# Annotated walk-through: fitting an antibody Fv to a bacterial decarboxylase

The target was 4-carboxymuconolactone decarboxylase from Pseudomonadota, an enzyme family known for its part in the bacterial breakdown of aromatic compounds. The sequence used may be one domain of the protein.

Target sequence: MDKQQYEIGLKMRKEVLGAEYVERSLASADDFNRDFQQMVTEYCWGGTWGRGVLAKQQRSILNLGMLAALNRMHEFELHFRGAIRNGLTLDELKEVLLQIAVYCGIPAGVEAFRTARKVVDEMKAQGGKP

The binder was an antibody Fv, a heavy variable domain (H:) paired with a light one (L:). Residues are numbered sequentially along each chain, not by an antibody scheme.

Starting binder: VH: DVQLQESGPSLVKPSQTLSLTCSVTGDSISIDRWSWIRKFPGNRLEYMGYVAGGGVTSYNPSLKSRISITRDTSKNQYYLDLNSVTTEDTATYYCANLLKAYWGQGTLVTVSA VL: DIVLTQSPATLSVTPGNSVSLSCRASQSVFYRLHWYQQKSHESPRLLIKAADELQSGIPSRFSGSGSGTDFTLSINSVETEDFGMYFCQQSLYSPLTFGGGTKLEIK

Structure prediction before any mutation:
């Protein structure tokens, strides 16, 4: 484990996805998946999000496009919530959804808009908190 | 500790360009969005825009034809240029990271003949 | 642009009394409404993030509530150090916008 990269990754993961969510994910880790959770934090979050050439908001936009294209819609929902937390506005996110619809096809765009609506509606029901 | 500090002239003549520098210590300007905000006499705050990673910018439409926000990552500084100023541009100018709630101390810029 | 309307414009209070400051948005900003304090000759200081999240180092006499279009900043037992300007700010729609402010002053 690169401890410095892990610490950068943990900070970034919490800033983007929310500290409570991340803490629950790590607390639920056991002998079976602990190494995977460490890899996610260190390699994924520490290895890319902390690099600085792209702002974390730009990385969120990129991830939403890739996840929609790959039809990884559970991860898309997680990162859509993270994009909102990360400071993207809804009008910016609408543009992302439109780009997905054009470049990934209308069916993928419909699913992305449906998932986005689900997140927005859940935030309204919870007083706007993710 | 993160610190932001504005610098530049305190007096600018009408029709000239207002130019300010924000020096950032304790955090990298290349990872996040870094903004300029101004406060007019009478306590009205206006968001002006940001610069982010890759030099990407976003500007308040009310200023779009006059504003430019740039950066120099080697100096960890970012800049405001506001063209064709009038006396209505007199304000205290702040640099800030709004997501993290970092603010500079502010610098008053007066536009007068 | 999202318009944030703060009321009252000025609020005079005797130290020790409690006050509430209102911020109304022209359309829903969900929870993306933040409260700042600004004293004379100082930069804005974030008090409350996301409608109700008290920031570290801010006294517990400050609290926030509301969602959507109607938000309230409450100060229980105002102290002399609390006098100054209070601004709300929304971060859901571009451009980011601030309210017109409420001046809290000694009665």
């Amino acid at each position: 484990m690169d401890k410095q990269q892990y610490e950068i990754g943990l900070k970034m993961r919490k800033e983007v996805l929310g500290a409570e969510y991340v803490e629950r994910s790590l607390a639920s880790a056991d002998d079976f998946n602990r190494d995977f959770q460490q890899m996610v934090t260190e390699y994924c979050w520490g290895g890319t999000w902390g690099r600085g050439v792209l702002a974390k908001q730009q990385r969120s936009i990129l991830n939403l496009g890739m996840l929609a294209a790959l039809n990884r819609m559970h991860e898309f929902e997680l990162h859509f919530r993270g994009a909102i937390r990360n400071g993207l506005t809804l009008d910016e996110l609408k543009e992302v959804l439109l780009q997905i619809a054009v470049y990934c096809g209308i069916p993928a765009g419909v699913e992305a808009f449906r998932t986005a609506r689900k997140v927005v509606d859940e935030m309204k029901a919870q007083g706007g908190k993710p | 500790d993160v610190q932001l500090q504005e610098s530049g002239p305190s007096l600018v003549k009408p029709s000239q360009t207002l130019s300010l520098t924000c020096s950032v210590t304790g955090d990298s300007i290349s990872i996040d969005r870094w903004s300029w905000i101004r406060k007019f006499p009478g306590n009205r705050l206006e968001y002006m825009g940001y610069v982010a990673g890759g030099g990407v910018t976003s500007y308040n439409p009310s200023l779009k034809s006059r504003i430019s926000i740039t950066r120099d990552t080697s100096k960890n500084q970012y800049y405001l240029d506001l063209n064709s100023v009038t006396t209505e541009d007199t304000a205290t100018y702040y640099c800030a990271n709004l997501l993290k709630a970092y603010w500079g101390q502010g610098t008053l810029v007066t536009v007068s003949a | 642009d999202i318009v944030l309307t703060q009321s009252p414009a000025t609020l005079s209070v005797t130290p020790g009394n409690s006050v509430s400051l209102s911020c109304r948005a022209s359309q829903s900003v969900f929870y993306r409404l933040h409260w700042y304090q600004q004293k004379s000759h100082e930069s804005p200081r974030l008090l409350i993030k996301a409608a109700d999240e008290l920031q570290s180092g801010i006294p517990s006499r400050f609290s926030g509530s509301g969602s959507g279009t109607d938000f309230t900043l409450s100060i229980n037992s105002v102290e002399t150090e609390d006098f100054g300007m209070y601004f709300c700010q929304q971060s859901l729609y571009s451009p980011l916008t601030f309210g017109g402010g409420t001046k809290l002053e000694i009665k």

The site combined helical residues, among them Q57, I84, R85, L90, D91, E92, M123 and K124, with loop residues such as V53, G87, T89, G128 and K129. It therefore offered greasy patches (I84, L90, M123), acids (D91, E92) and bases (R85, K124, K129) close together. Prefixed residues below belong to the binder; unprefixed ones belong to the target. Every structure and every verdict on binding here was computed, not measured.

Each variant was compared with the parent, meaning the best design so far. The first parent was the starting binder.

## 1. L: D to E at position 52

L:D52 sits in CDR-L2, where its acidic side chain formed a salt bridge with K129. The change kept the negative charge and lengthened the side chain by one carbon.

The modelled grip of the D52E variant on the target neither tightened nor loosened, and the parent stayed. L:E52 made no lasting contact with the target, while neighboring L:Y31 moved its packing from P130 to G127. L:E53 also paired with K129 in the parent, which may be why losing one of two acids cost little.

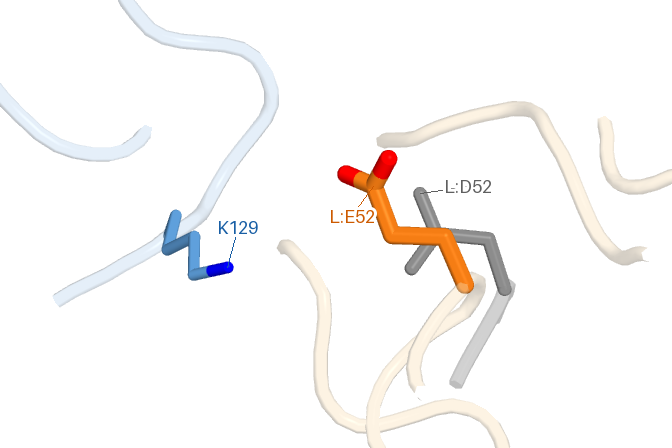
Close-up of L:D52E, with the old side chain in gray, the new one in orange and target residue K129 in blue. Here and below, any dashes link polar atoms that lie close in one sampled model; the text follows the consensus of the predictions, so the two can differ.

## 2. H: R to Q at position 33

H:R33, in CDR-H1, packed against Q57 and formed a salt bridge with E92. Glutamine is polar but carries no charge.

With R33Q made, binding to the target was predicted to be poorer, so the parent stayed. The model gave no reliable placement for the new side chain. A likely reason is that neutral glutamine cannot replace the charge pairing with E92.

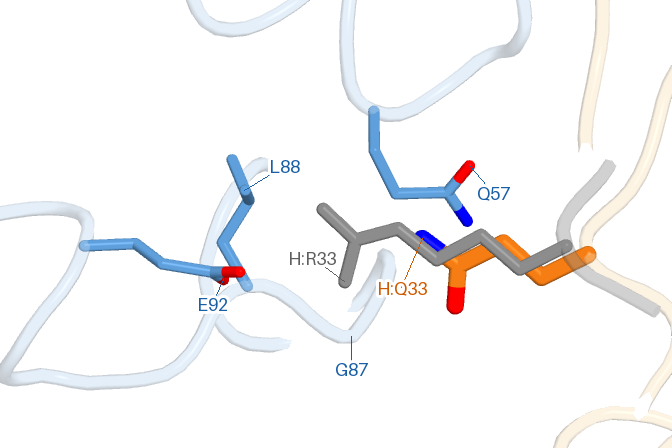
Close-up of H:R33Q with target residues Q57, G87, L88 and E92.

## 3. H: G to P at position 53, with L: E to Y at position 53

Two changes were made together. H:G53, in CDR-H2, gave a hydrogen bond from its backbone to Q58. L:E53, in CDR-L2, held K129 through a salt bridge.

Predicted binding strength for the double variant was lower than for the parent, which was kept. Neither new residue could be positioned with confidence. Proline stiffens the backbone and tyrosine lacks the acid's charge, so either change could have done the harm; the pair cannot be separated.

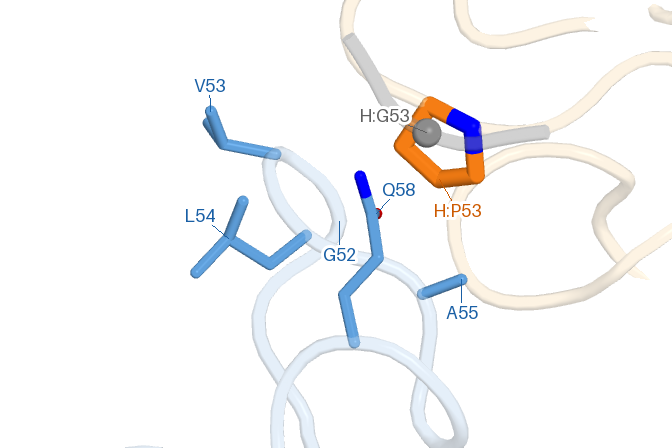
Close-up of H:G53P with target residues G52, V53, L54, A55 and Q58.

## 4. H: I to D at position 31

H:I31, in CDR-H1, packed on G52 and shared a backbone-to-backbone hydrogen bond with K56. Aspartate replaced a greasy side chain with a charged one.

Despite I31D, the interaction was predicted to be essentially undisturbed, and the parent stayed. The backbone hydrogen bond with K56 remained, although the packing on G52 did not. Since that bond does not depend on the side chain, its survival may explain the tolerance.

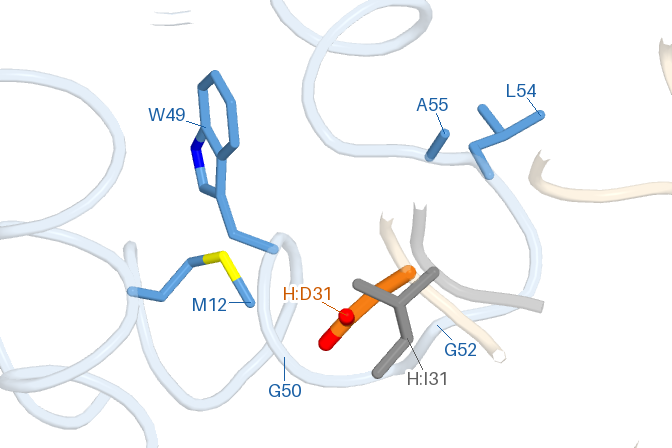
Close-up of H:I31D with target residues M12, W49, G50, G52, L54 and A55.

## 5. L: L to K at position 92

L:L92, in CDR-L3, met L90 in two ways: its side chain packed there, and its backbone hydrogen-bonded to the L90 backbone. Lysine brought a long, positively charged chain.

The grip of the L92K variant was predicted to loosen, and the parent was retained. The lysine's position in the model was too uncertain to interpret. A charged group is probably a poor partner for the greasy side chain of L90.

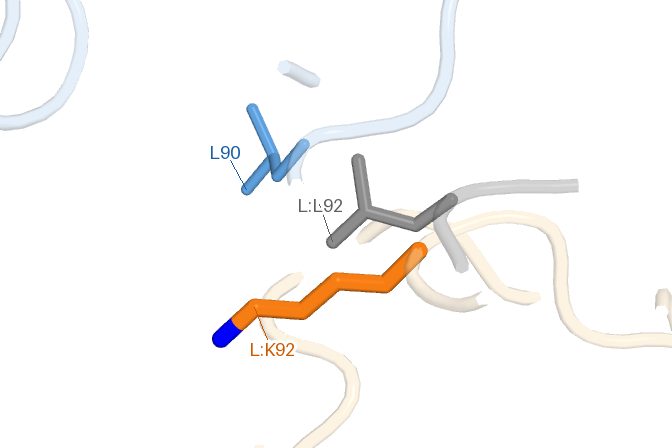
Close-up of L:L92K with target residue L90.

## 6. L: A to Y at position 50

L:A50, in CDR-L2, made only slight contact with K129. Tyrosine put a large aromatic ring where there had been a single methyl group.

With A50Y made, binding was expected to be poorer, and the parent stayed. The ring could not be placed dependably. Its bulk is the likeliest problem, since the parent had only a very small side chain there.

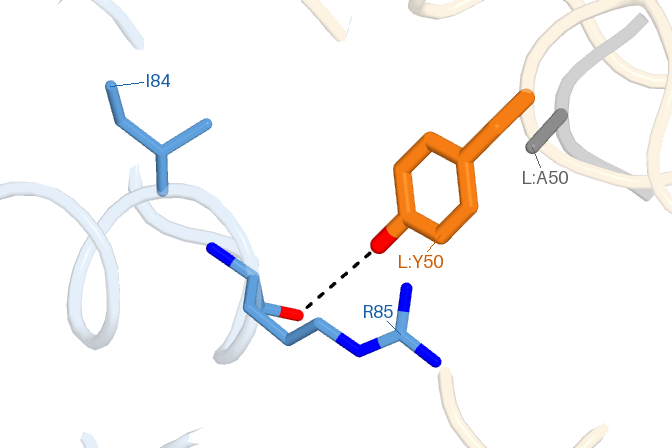
Close-up of L:A50Y with target residues I84 and R85.

## 7. L: R to I at position 32

L:R32, in CDR-L1, packed on I84, and its side chain hydrogen-bonded to the I84 backbone. Isoleucine gave up both the charge and the hydrogen bond for a compact, greasy side chain.

Predicted binding strength for the R32I variant was higher than for the parent, so this variant became the new parent. L:I32 still packed on I84. Elsewhere, L:E53 gained a salt bridge with R85, while L:Y31 lost its packing on P130 and L:S94 its hydrogen bond to T89. A nonpolar side chain plausibly suits I84 better than a charged one.

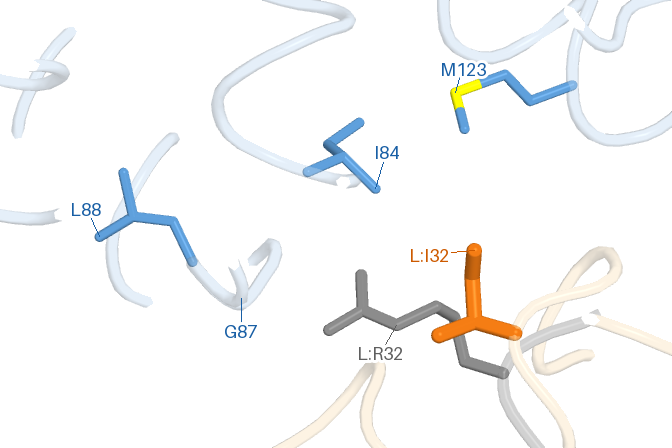
Close-up of L:R32I with target residues I84, G87, L88 and M123.

## 8. L: Q to E at position 55, with L: S to Q at position 91

These two changes also came together. L:Q55, in CDR-L2, had no lasting contact with the target, and L:S91, in CDR-L3, only brushed T89. The first change added a negative charge; the second lengthened a polar side chain.

With Q55E and S91Q, the interaction was predicted to be reinforced, and the double variant became the parent. Yet L:E55 still made no lasting contact, and L:Q91 touched T89 as lightly as the serine had. The visible gain was at L:S94, which again hydrogen-bonded to T89. The contacts do not show which change helped.

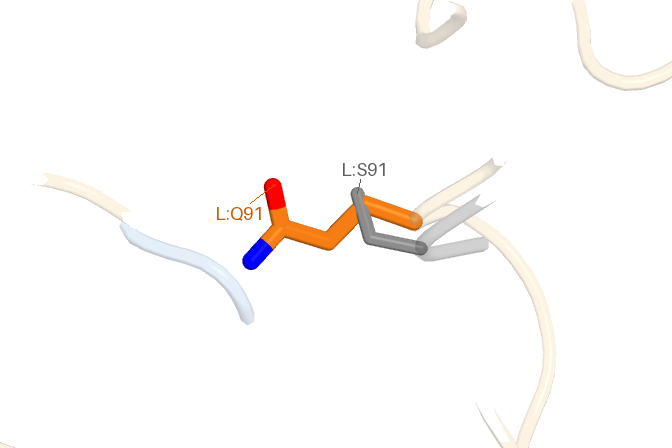
Close-up of L:S91Q; no target residue lies close enough to be drawn.

## 9. H: R to S at position 33

In this parent, H:R33 packed on Q57, formed a salt bridge with E92 and also hydrogen-bonded through its side chain to the G87 backbone. Serine is much shorter and uncharged.

The grip of the R33S variant was predicted to loosen, leaving the parent in place. H:S33 kept no lasting contact with the target. It probably lacked both the length and the charge to take over the arginine's role.

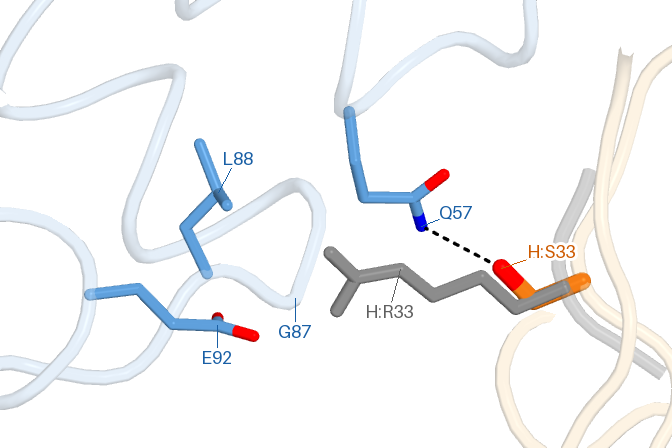
Close-up of H:R33S with target residues Q57, G87, L88 and E92.

## 10. L: L to H at position 92

L:L92 still packed on L90 and shared the backbone hydrogen bond with it. Histidine offered a polar aromatic ring instead of a greasy branched chain.

With L92H made, binding was predicted to be much poorer, and the parent stayed. No trustworthy position emerged for the histidine. Its polarity probably made it a worse match for L90.

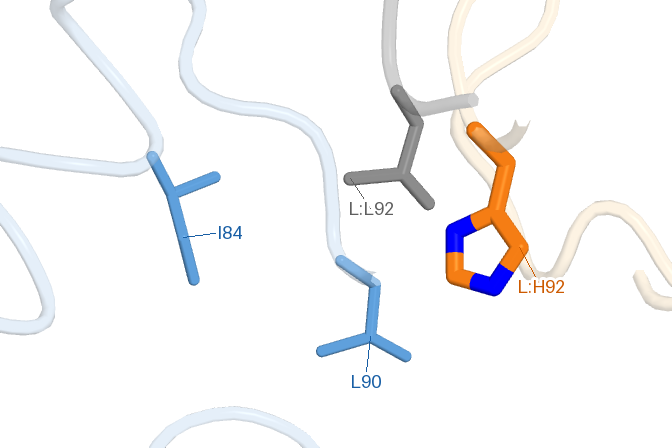
Close-up of L:L92H with target residues I84 and L90.

## 11. H: R to H at position 33, with L: E to D at position 53

H:R33 held the same three contacts as before, with Q57, G87 and E92. L:E53 formed salt bridges with both R85 and K129. Histidine is shorter than arginine and often neutral; aspartate keeps the acid but is one carbon shorter than glutamate.

Predicted binding strength for the double variant was lower than for the parent, which was kept. H:H33 packed on and hydrogen-bonded to Q57 but no longer paired with E92. L:D53 kept K129 and lost R85, and L:A50 lost a backbone hydrogen bond to K129. A lost charge pair on each chain may have contributed, but the two changes cannot be told apart.

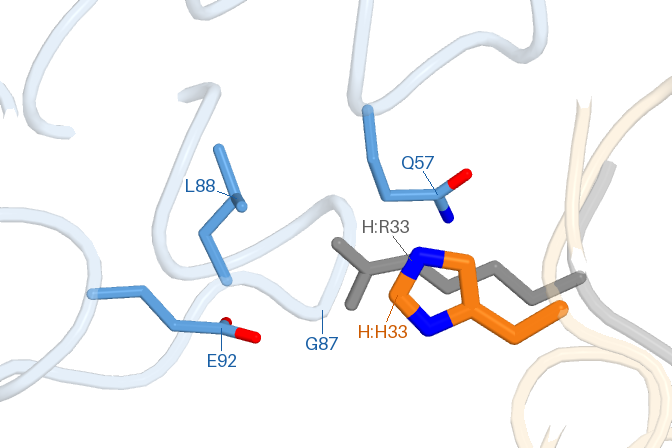
Close-up of H:R33H with target residues Q57, G87, L88 and E92.

## 12. H: I to K at position 31

H:I31 again packed on G52 and shared its backbone hydrogen bond with K56. Lysine brought a positive charge to this spot.

Despite I31K, the interaction was predicted to be about as strong as before, and the parent stayed. The earlier contacts gave way to a hydrogen bond from the lysine side chain to the G50 backbone. That new bond may have offset what was lost.

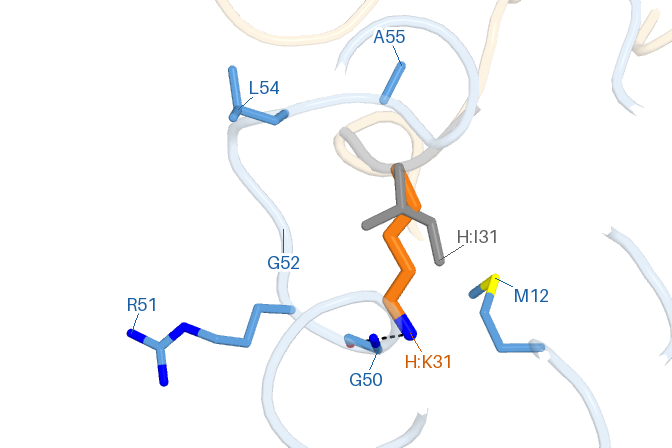
Close-up of H:I31K with target residues M12, G50, R51, G52, L54 and A55.

## 13. L: L to E at position 92

L:L92 kept its packing and backbone hydrogen bond with L90. Glutamate put a negative charge there.

The grip of the L92E variant was predicted to loosen severely, and the parent was kept. The model did not settle on a dependable position for the glutamate. As with lysine and histidine, the likely fault is a side chain too polar for L90.

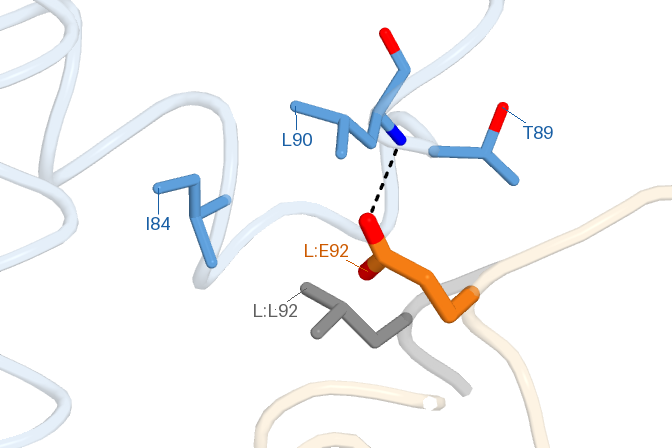
Close-up of L:L92E with target residues I84, T89 and L90.

## 14. H: R to K at position 33

H:R33 still touched Q57, the G87 backbone and E92. Lysine kept the positive charge on a slimmer side chain.

With R33K made, binding was predicted to be far better, and this variant became the parent. H:K33 kept the salt bridge with E92 but not the other two contacts. Around it, H:L99 packed on Q57 instead of G87, L:F30 reached I84 and L:S94 packed on D91, while H:I31 lost G52 and H:G53 lost Q58. Keeping the charge fits the result, but these contacts do not explain so large a gain over arginine.

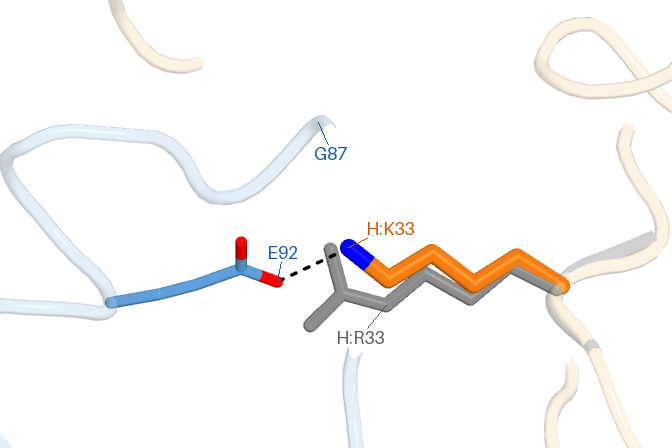
Close-up of H:R33K, the old binder laid onto the new pose, with target residues G87 and E92.

## 15. L: Q to S at position 91

L:Q91 made only faint contact with G87 and T89. This change restored the serine of the starting binder while leaving L:E55 in place.

Predicted binding strength for the Q91S variant was lower than for the parent, which stayed. L:S91 still grazed T89 but not G87, and L:S94 lost its packing on D91. The longer glutamine may help support this loop, though its own contacts were too faint to settle the matter.

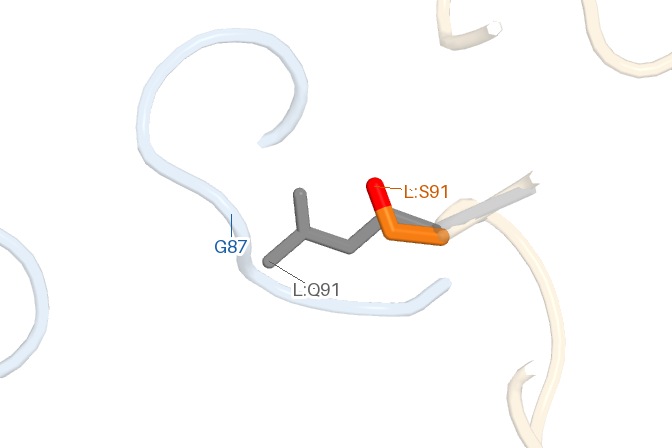
Close-up of L:Q91S with target residue G87.

## 16. L: D to E at position 52, with L: E to Q at position 53

L:D52 formed a salt bridge with K129. L:E53 bridged both R85 and K129 and packed on K129 as well. The first change kept its charge; the second removed it.

With D52E and E53Q together, the interaction was predicted to be badly undermined, and the parent stayed. L:E52 only skimmed K129, L:Q53 only skimmed P130, and the whole binder shifted on the target. The loss of salt bridges to R85 and K129 is a plausible cause. D52E alone had been about neutral in an earlier parent, which points toward E53Q without proving it.

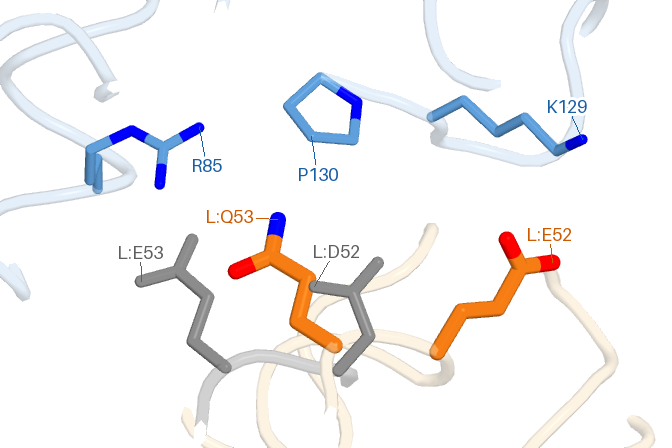
Close-up of L:D52E and L:E53Q with target residues R85, K129 and P130.

## The final design

The best design by prediction was the variant from trial 14, carrying H:K33, L:I32, L:E55 and L:Q91. It was predicted to bind far better than the starting binder.

Final binder: VH: DVQLQESGPSLVKPSQTLSLTCSVTGDSISIDKWSWIRKFPGNRLEYMGYVAGGGVTSYNPSLKSRISITRDTSKNQYYLDLNSVTTEDTATYYCANLLKAYWGQGTLVTVSA VL: DIVLTQSPATLSVTPGNSVSLSCRASQSVFYILHWYQQKSHESPRLLIKAADELESGIPSRFSGSGSGTDFTLSINSVETEDFGMYFCQQQLYSPLTFGGGTKLEIK

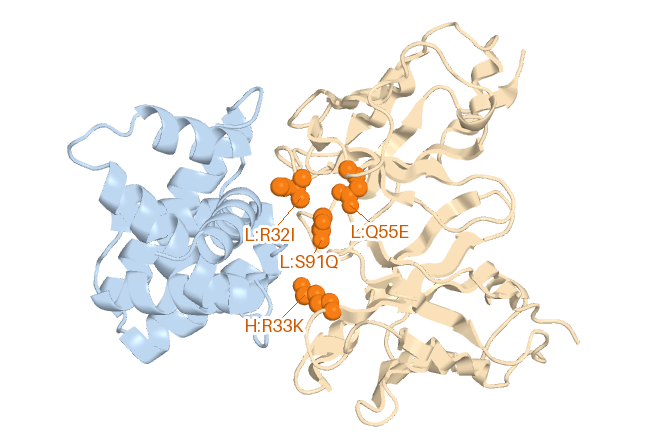
The whole final complex, target in pale blue and binder in pale orange, with side chains that differ from the start shown as orange spheres.

## What this target wants from a binder

The predictions favored a positive charge at H:33, facing E92. Lysine did best, arginine served less well, and glutamine and serine fell short; histidine did too, though only alongside another change.

They favored a greasy side chain at L:92, against L90: lysine, histidine and glutamate all lost ground. Isoleucine at L:32, against I84, was preferred to arginine. L:F30 and L:Y31 added aromatic packing around M123 and K129, but neither was varied.

Near R85 and K129, the predictions favored acids in CDR-L2, with glutamate at L:53 looking most useful. That lesson is tentative, because every change there came with another. L:50 seemed to want a small residue, and L:91 glutamine over serine. The value of L:E55 was never isolated, while H:31 tolerated very different side chains.

The changes to avoid, on this evidence, are those that remove the charge facing E92, put polar or charged groups against L90, or crowd L:50 with a large ring.